Client: The target is antibiotic biosynthesis monooxygenase from Alphaproteobacteria.

Target sequence: MAGERAMRQSPALTAKGSGARLARCRAGPQKMDSPEERNTMSEQYALSVTFHVKPEHTEEFSEWVKENVTETRKDEGVIVFNFHRVSGAPTWILYEIWETEEHSSVHRQKPDVQAFFAQWERLLSDKPEVYRLEPVA

Starting minibinder sequence: MEFLSARFQRLWDKVSDEELKKILDWKLEKANEFRDRIIALLNSPEARTGEGREAIRKNSNEAEEWSDLFIAIAKYKIRREARRRRQ

Modelled complex:
Amino acid sequence: MAGERAMRQSPALTAKGSGARLARCRAGPQKMDSPEERNTMSEQYALSVTFHVKPEHTEEFSEWVKENVTETRKDEGVIVFNFHRVSGAPTWILYEIWETEEHSSVHRQKPDVQAFFAQWERLLSDKPEVYRLEPVA
Amino acid sequence: MEFLSARFQRLWDKVSDEELKKILDWKLEKANEFRDRIIALLNSPEARTGEGREAIRKNSNEAEEWSDLFIAIAKYKIRREARRRRQ
């Protein structure tokens, strides 16, 4: 329950509102009738998220991360979904790539994922930092 | 089963009753979705082909996995309710 509070996790991520991009793309059948939809589906959606975890909760956060990664790698459209911890620090970095923004949006609406988000206010020392990434190489 | 372990209990005890219900509903809906795909395949000419039989097998495995998850989480929910009544 607390879960709904975590939906406002990252200013960059939540401020953009998942809704801005949902209308263009649906996780429906690929038989796109529009060339524009076909072109936008070729564009990958990449994010980096940095989590600052309260030191007393690092073991618990690690356990939540393991469950989240295991389930997320089953989601339609996921290409990369990797968490790493900064060595010696209570900081985790998530790097994720999705086939489309819509796939990422559908993932974020899953009740399992929202239950994880709901833990963030309790587990994190600050809001996550989210960066929308563009390919460079 | 993993859903009854101390680690699982510690994590999932943080999940609200409302969220747990949504998770259960989602797992059941997924199981039903794959079951419906099996029924559609069984009612089609493809059921008599090797490809159709393999699709039925794959969808059956999915339906079973989702149903097992639903059952395990439902059992956890019952035990959690009993623990909380004792406290």

Consultant: Every structure and outcome here is a model's prediction, not an experimental measurement.

Client: What's the binding outcome of W26Y with A74S?

Consultant: A predicted improvement, making this mutant the current lead. On binder helix 2, Tyr26 rests against the target's Lys110 and Pro111 just as tryptophan does, and an aromatic face suits proline's ring. Binder position 74, on helix 3, has no lasting target contact either way. The pose shifts, but these contacts don't explain the gain.

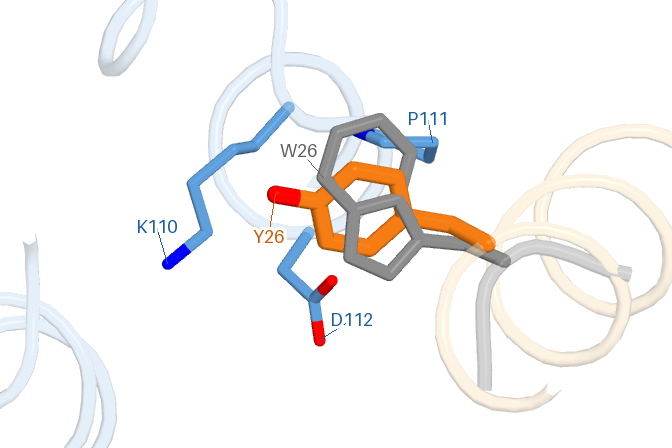
W26Y near target Lys110, Pro111 and Asp112, with the old side chain gray, the new one orange and target residues blue. Each close-up shows one of several predicted models, with close polar atoms joined by dashes; the description keeps to bonds found in a majority of the models.

Client: Does R7K with I23Y strengthen or weaken the complex?

Consultant: It greatly weakens the predicted complex, leaving no reliable pose. In the current lead, Arg7 on helix 1 forms salt bridges with target Glu63 and Glu67, while Ile23 on helix 2 sits against target Pro111 and Asp112. Lysine may bridge less well, or tyrosine may be too bulky.

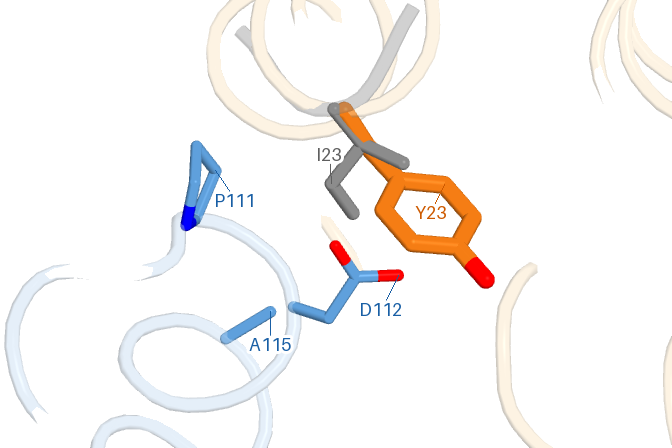
I23Y overlaid on the earlier pose, near target Pro111, Asp112 and Ala115.

Client: Would R7Q, K14E and E19M hurt binding?

Consultant: Yes, they're predicted to hurt. Neutral Gln7 loses arginine's salt bridges, which may outweigh the gains as the pose shifts. On helix 1, Glu14 pairs with target Arg122, replacing a like-charge encounter but losing a backbone hydrogen bond with target Gln119. On helix 2, Met19 lies against target Pro111, Gln114 and Ala115.

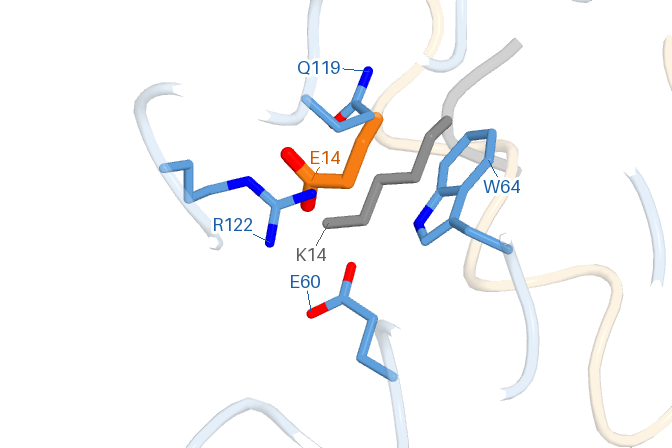
K14E near target Glu60, Trp64, Gln119 and Arg122.

Client: Would K14A, Y26I and K27E be a gain or a loss?

Consultant: A predicted loss, with the binder docking differently. Ala14 and Ile26 no longer hold the target, and Glu27 only grazes target Ser10. The original Lys27, on helix 2, bridges target Glu71 and Asp112, so reversing its charge plausibly contributes.

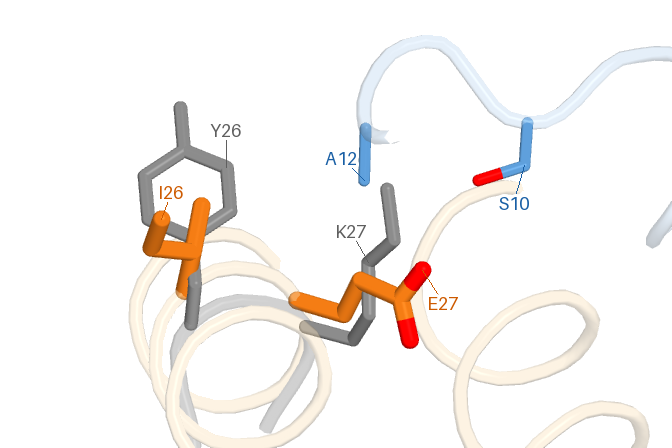
Y26I and K27E near target Ser10 and Ala12, with the old binder overlaid on the new pose.

Client: Does the I23M, K27R mutant show enhanced affinity over the current lead?

Consultant: No, predicted affinity is sharply diminished. The binder relocates: Met23 leaves target Pro111 and Asp112 to brush Ala118 and Gln119, and Arg27 pairs with target Glu4. Keeping the positive charge isn't enough to preserve the site in this combination.

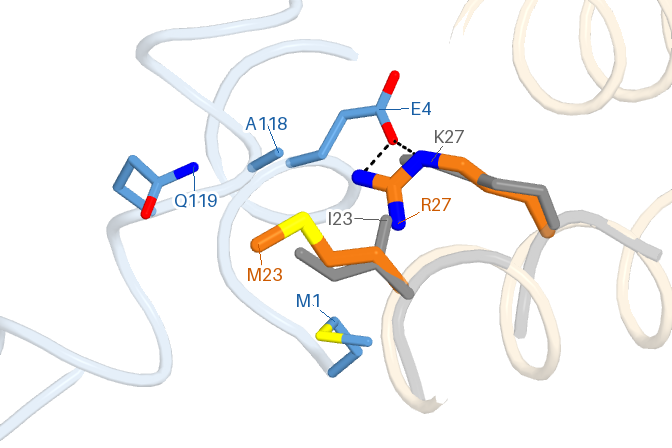
K27R and I23M with target Met1, Glu4, Ala118 and Gln119, the old binder overlaid on the new pose.

Client: What's the binding outcome of K14E, K22R and I23L?

Consultant: A large predicted reduction, with no dependable pose. The current lead's Lys22 and Ile23 both lean on target Pro111, so even conservative substitutions might spoil that fit. The charge reversal at binder position 14 could equally be responsible.

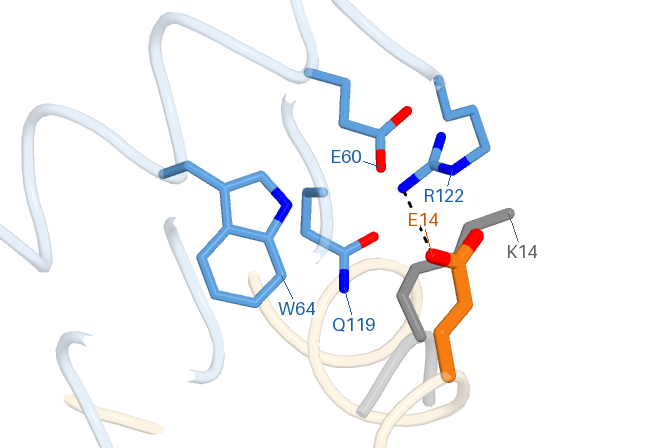
K14E with target Glu60, Trp64, Gln119 and Arg122.

Client: Do K14R, K27L and L69M strengthen or weaken the complex?

Consultant: They weaken it severely in the prediction. The binder sits differently, and none of the new side chains keeps hold of the target. Leucine cannot replace Lys27's salt bridges, a likelier cost than losing the faint touch of Leu69, on helix 3, against target Glu71.

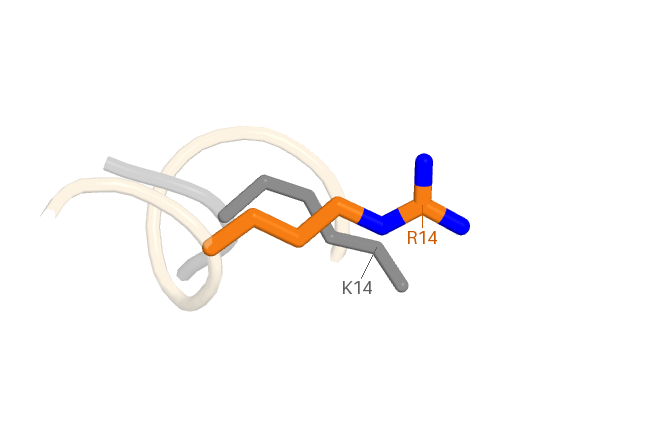
K14R, with the old binder overlaid on the new pose and no target residue close enough to draw.

Client: Would F8R hurt how the binder sticks?

Consultant: No, it should help greatly, and this mutant becomes the current lead. Phe8 on helix 1 has no stable partner, whereas Arg8 lies against target Glu67 and forms a salt bridge. Binder Trp12 also gains packing and a hydrogen bond with Glu67, and Lys14 meets target Glu60. The added positive charge apparently settles the helix against this acidic surface.

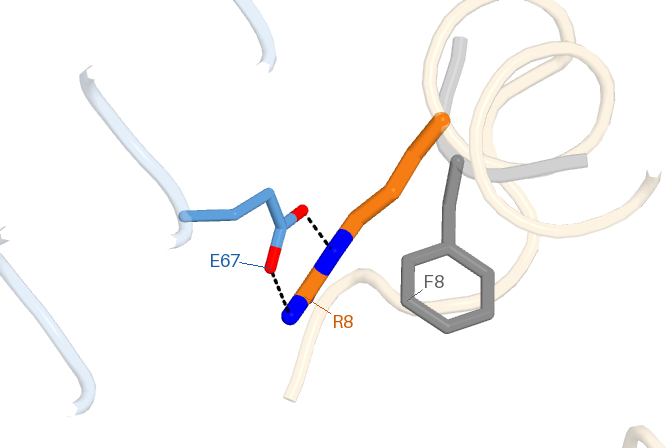
F8R beside target Glu67.

Client: Would R8I, E18P and Y26Q be a gain or a loss?

Consultant: A heavy predicted loss, with no trustworthy placement. Isoleucine cannot form Arg8's salt bridge, and glutamine lacks the ring that Tyr26 lays against target Pro111. Binder Glu18 has no steady partner, though proline could alter the backbone of helix 2.

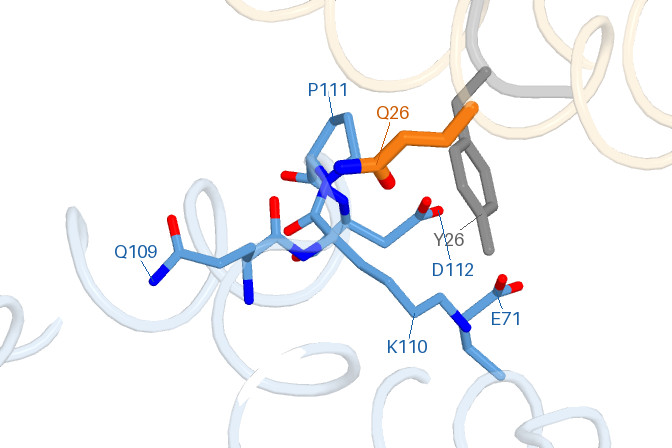
Y26Q overlaid on the earlier pose, near target Glu71, Gln109, Lys110, Pro111 and Asp112.

Client: Does the W12H, E19I, K27N mutant show enhanced affinity?

Consultant: No, computed affinity is much diminished, and the binder lands differently. Trp12's hold on target Glu67, Glu19's contact with target Ala115 and Lys27's salt bridges all disappear, and the replacements find no steady partners. Losing polar anchors on both helices may explain it.

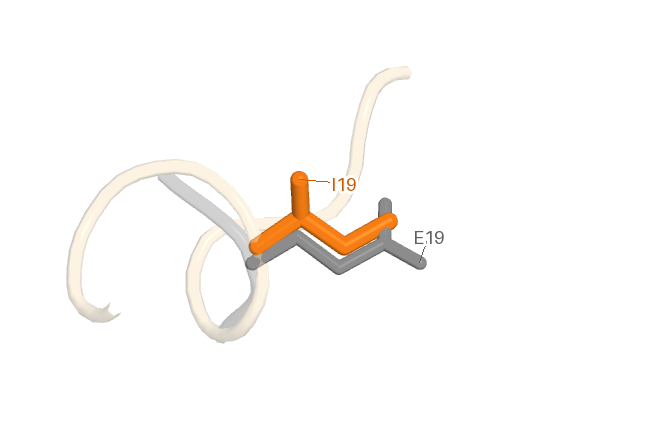
E19I, with the old binder overlaid on the new pose and no target residue within drawing range.

Client: What's the binding outcome of L11M, E65M and L69E?

Consultant: A modelled improvement, so this is now the current lead. Met11 on helix 1 keeps leucine's packing against target Glu63, Trp64 and Glu67. On helix 3, the salt bridge to target Lys74 passes from position 65 to Glu69, despite target Glu71 nearby, while Met65 packs against that lysine. This arrangement may suit both its charged tip and greasy stem. Binder Arg7 also gains a bridge to target Glu59, while Lys27 loses its bridge to Asp112. No single substitution can be credited.

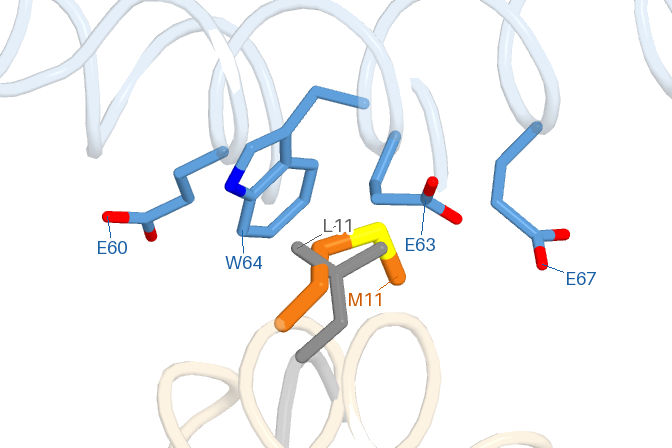
L11M near target Glu60, Glu63, Trp64 and Glu67.

Client: Does K14D with E69S strengthen or weaken the complex?

Consultant: It's expected to weaken it greatly. Asp14 pairs with target Arg122 but sits near the like charge of target Glu60. Ser69 gives up the bridge to target Lys74, and as the pose shifts, binder Trp12 loses its hydrogen bond to Glu67. The new pairing apparently can't repay those costs.

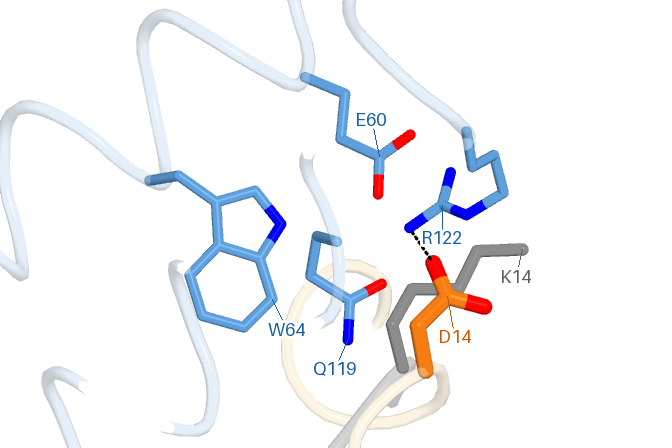
K14D near target Glu60, Trp64, Gln119 and Arg122.

Client: Would V15W and W66Q hurt binding?

Consultant: Yes, they're predicted to hurt badly, and no convincing pose emerges. Val15, in a binder loop, nestles against target Trp64, where tryptophan may not fit. Glutamine also removes the broad surface that Trp66, on helix 3, presents to target Lys74.

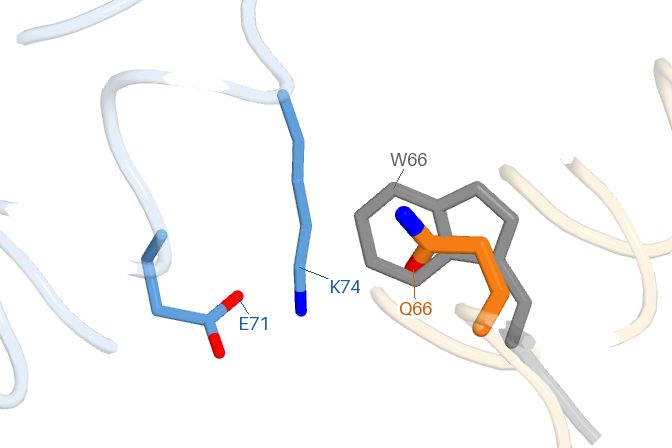
W66Q overlaid on the earlier pose, near target Glu71 and Lys74.

Client: Would E19Q be a gain or a loss?

Consultant: A predicted loss. Gln19 keeps the contact with target Ala115 and adds a hydrogen bond to the backbone of target Pro111. However, helix 1 loses Arg7's packing on Glu59, Trp12's hydrogen bond to Glu67 and Lys14's packing on Glu60. A local gain seems to cost fit elsewhere.

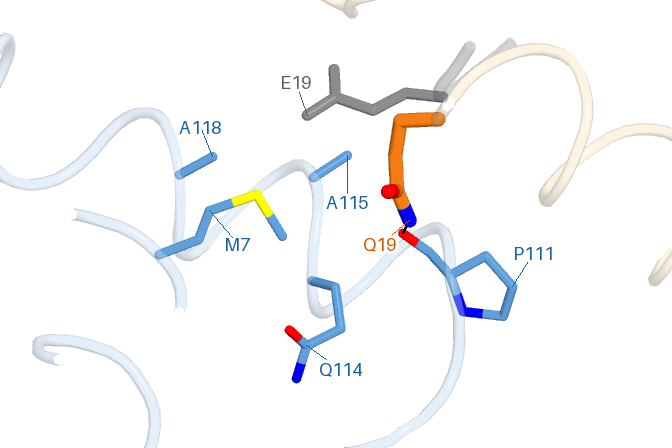
E19Q near target Met7, Pro111, Gln114, Ala115 and Ala118.

Client: Does the Y26K mutant show enhanced affinity?

Consultant: No, predicted affinity falls steeply. Lys26 loses tyrosine's contact with target Lys110 and Pro111, and the binder docks another way. This lone substitution suggests that the ring is an anchor, and a positive charge beside Lys110 may add repulsion.

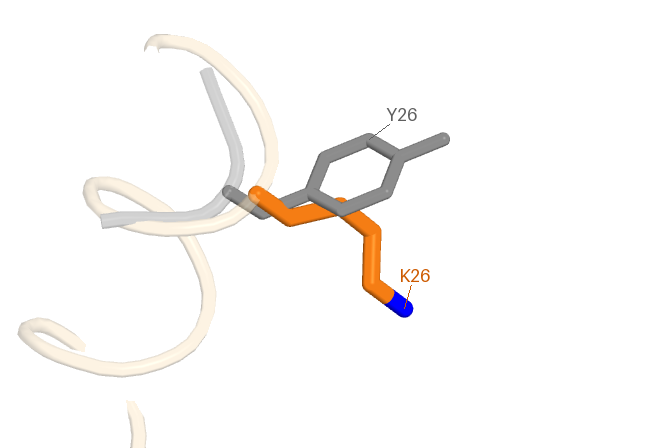
Y26K, with the old binder overlaid on the new pose and no target residue near enough to show.

Client: What's the binding outcome of K14E with Y26Q?

Consultant: A large computed reduction. In a different pose, Glu14 loses lysine's contacts with target Glu60 and Arg122, and Gln26 merely skims target Ala15. Neutral glutamine doesn't hold the Pro111 patch here either, consistent with a need for the ring.

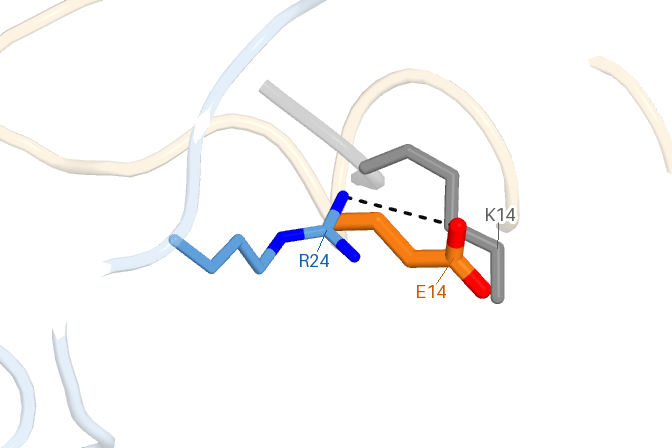
K14E with target Arg24, the old binder overlaid on the new pose.

Client: Does M11W with M65Q strengthen or weaken the complex?

Consultant: It weakens the modelled complex drastically. The binder repositions, and neither new residue stays on the target. Tryptophan may be too large for Met11's place against target Glu63, Trp64 and Glu67, while polar glutamine may be a poorer partner for the stem of target Lys74.

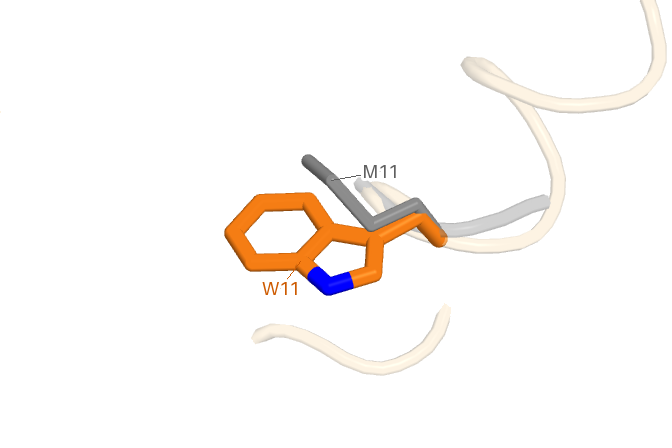
M11W, with the old binder overlaid on the new pose and no target residue close enough to draw.

Client: Would W12Y and M65F hurt binding?

Consultant: Yes, they're expected to hurt. Phe65 still packs against target Lys74, but Tyr12 hydrogen-bonds to target Asp112 instead of holding Glu67. Binder Arg7 trades Glu59 for Glu67, Arg10 gains a bridge to Glu63, and Met11 slips off Glu63. This reshuffling of helix 1 appears less favorable.

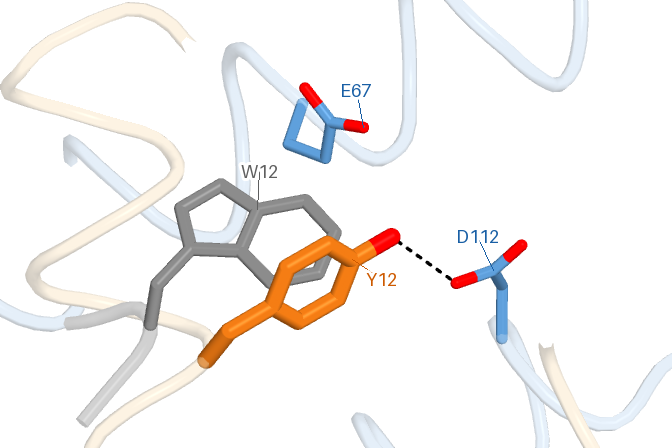
W12Y with target Glu67 and Asp112.

Client: Which design is best overall?

Consultant: The current lead, carrying F8R, L11M, W26Y, E65M, L69E and A74S. It is predicted to bind far better than the starting design.

Its sequence: MEFLSARRQRMWDKVSDEELKKILDYKLEKANEFRDRIIALLNSPEARTGEGREAIRKNSNEAEMWSDEFIAISKYKIRREARRRRQ

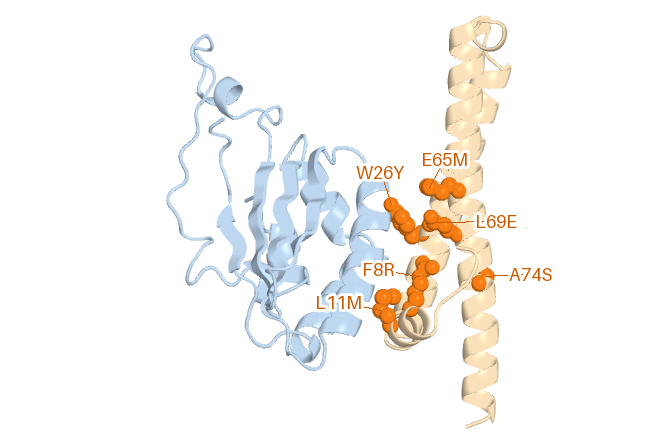
The whole final complex, with the target pale blue, the binder pale orange and side chains differing from the start as orange spheres.

Client: What does this target want from a binder?

Consultant: The predictions favor positive charge on helix 1 facing the target's acidic helix: Arg7 at Glu59 and Glu63, and especially Arg8 at Glu67, supported by Trp12. Beside target Trp64, they favor moderately sized hydrophobic residues, binder Met11 and Val15.

On helix 2, they favor an aromatic ring at position 26, with Lys22 and Ile23 also around target Pro111, Glu19 against target Ala115 and Lys27 paired with target Glu71. On helix 3, Met65, Trp66 and Glu69 offer target Lys74 both packing and an opposite charge.

They argue against lysine at binder position 26 and glutamine at 19, each tested alone. More tentatively, since these come from combined substitutions, they disfavor bulky rings at 11, 15 or 23, removing Lys27's charge, and making position 14 acidic, even though that can create a salt bridge with target Arg122.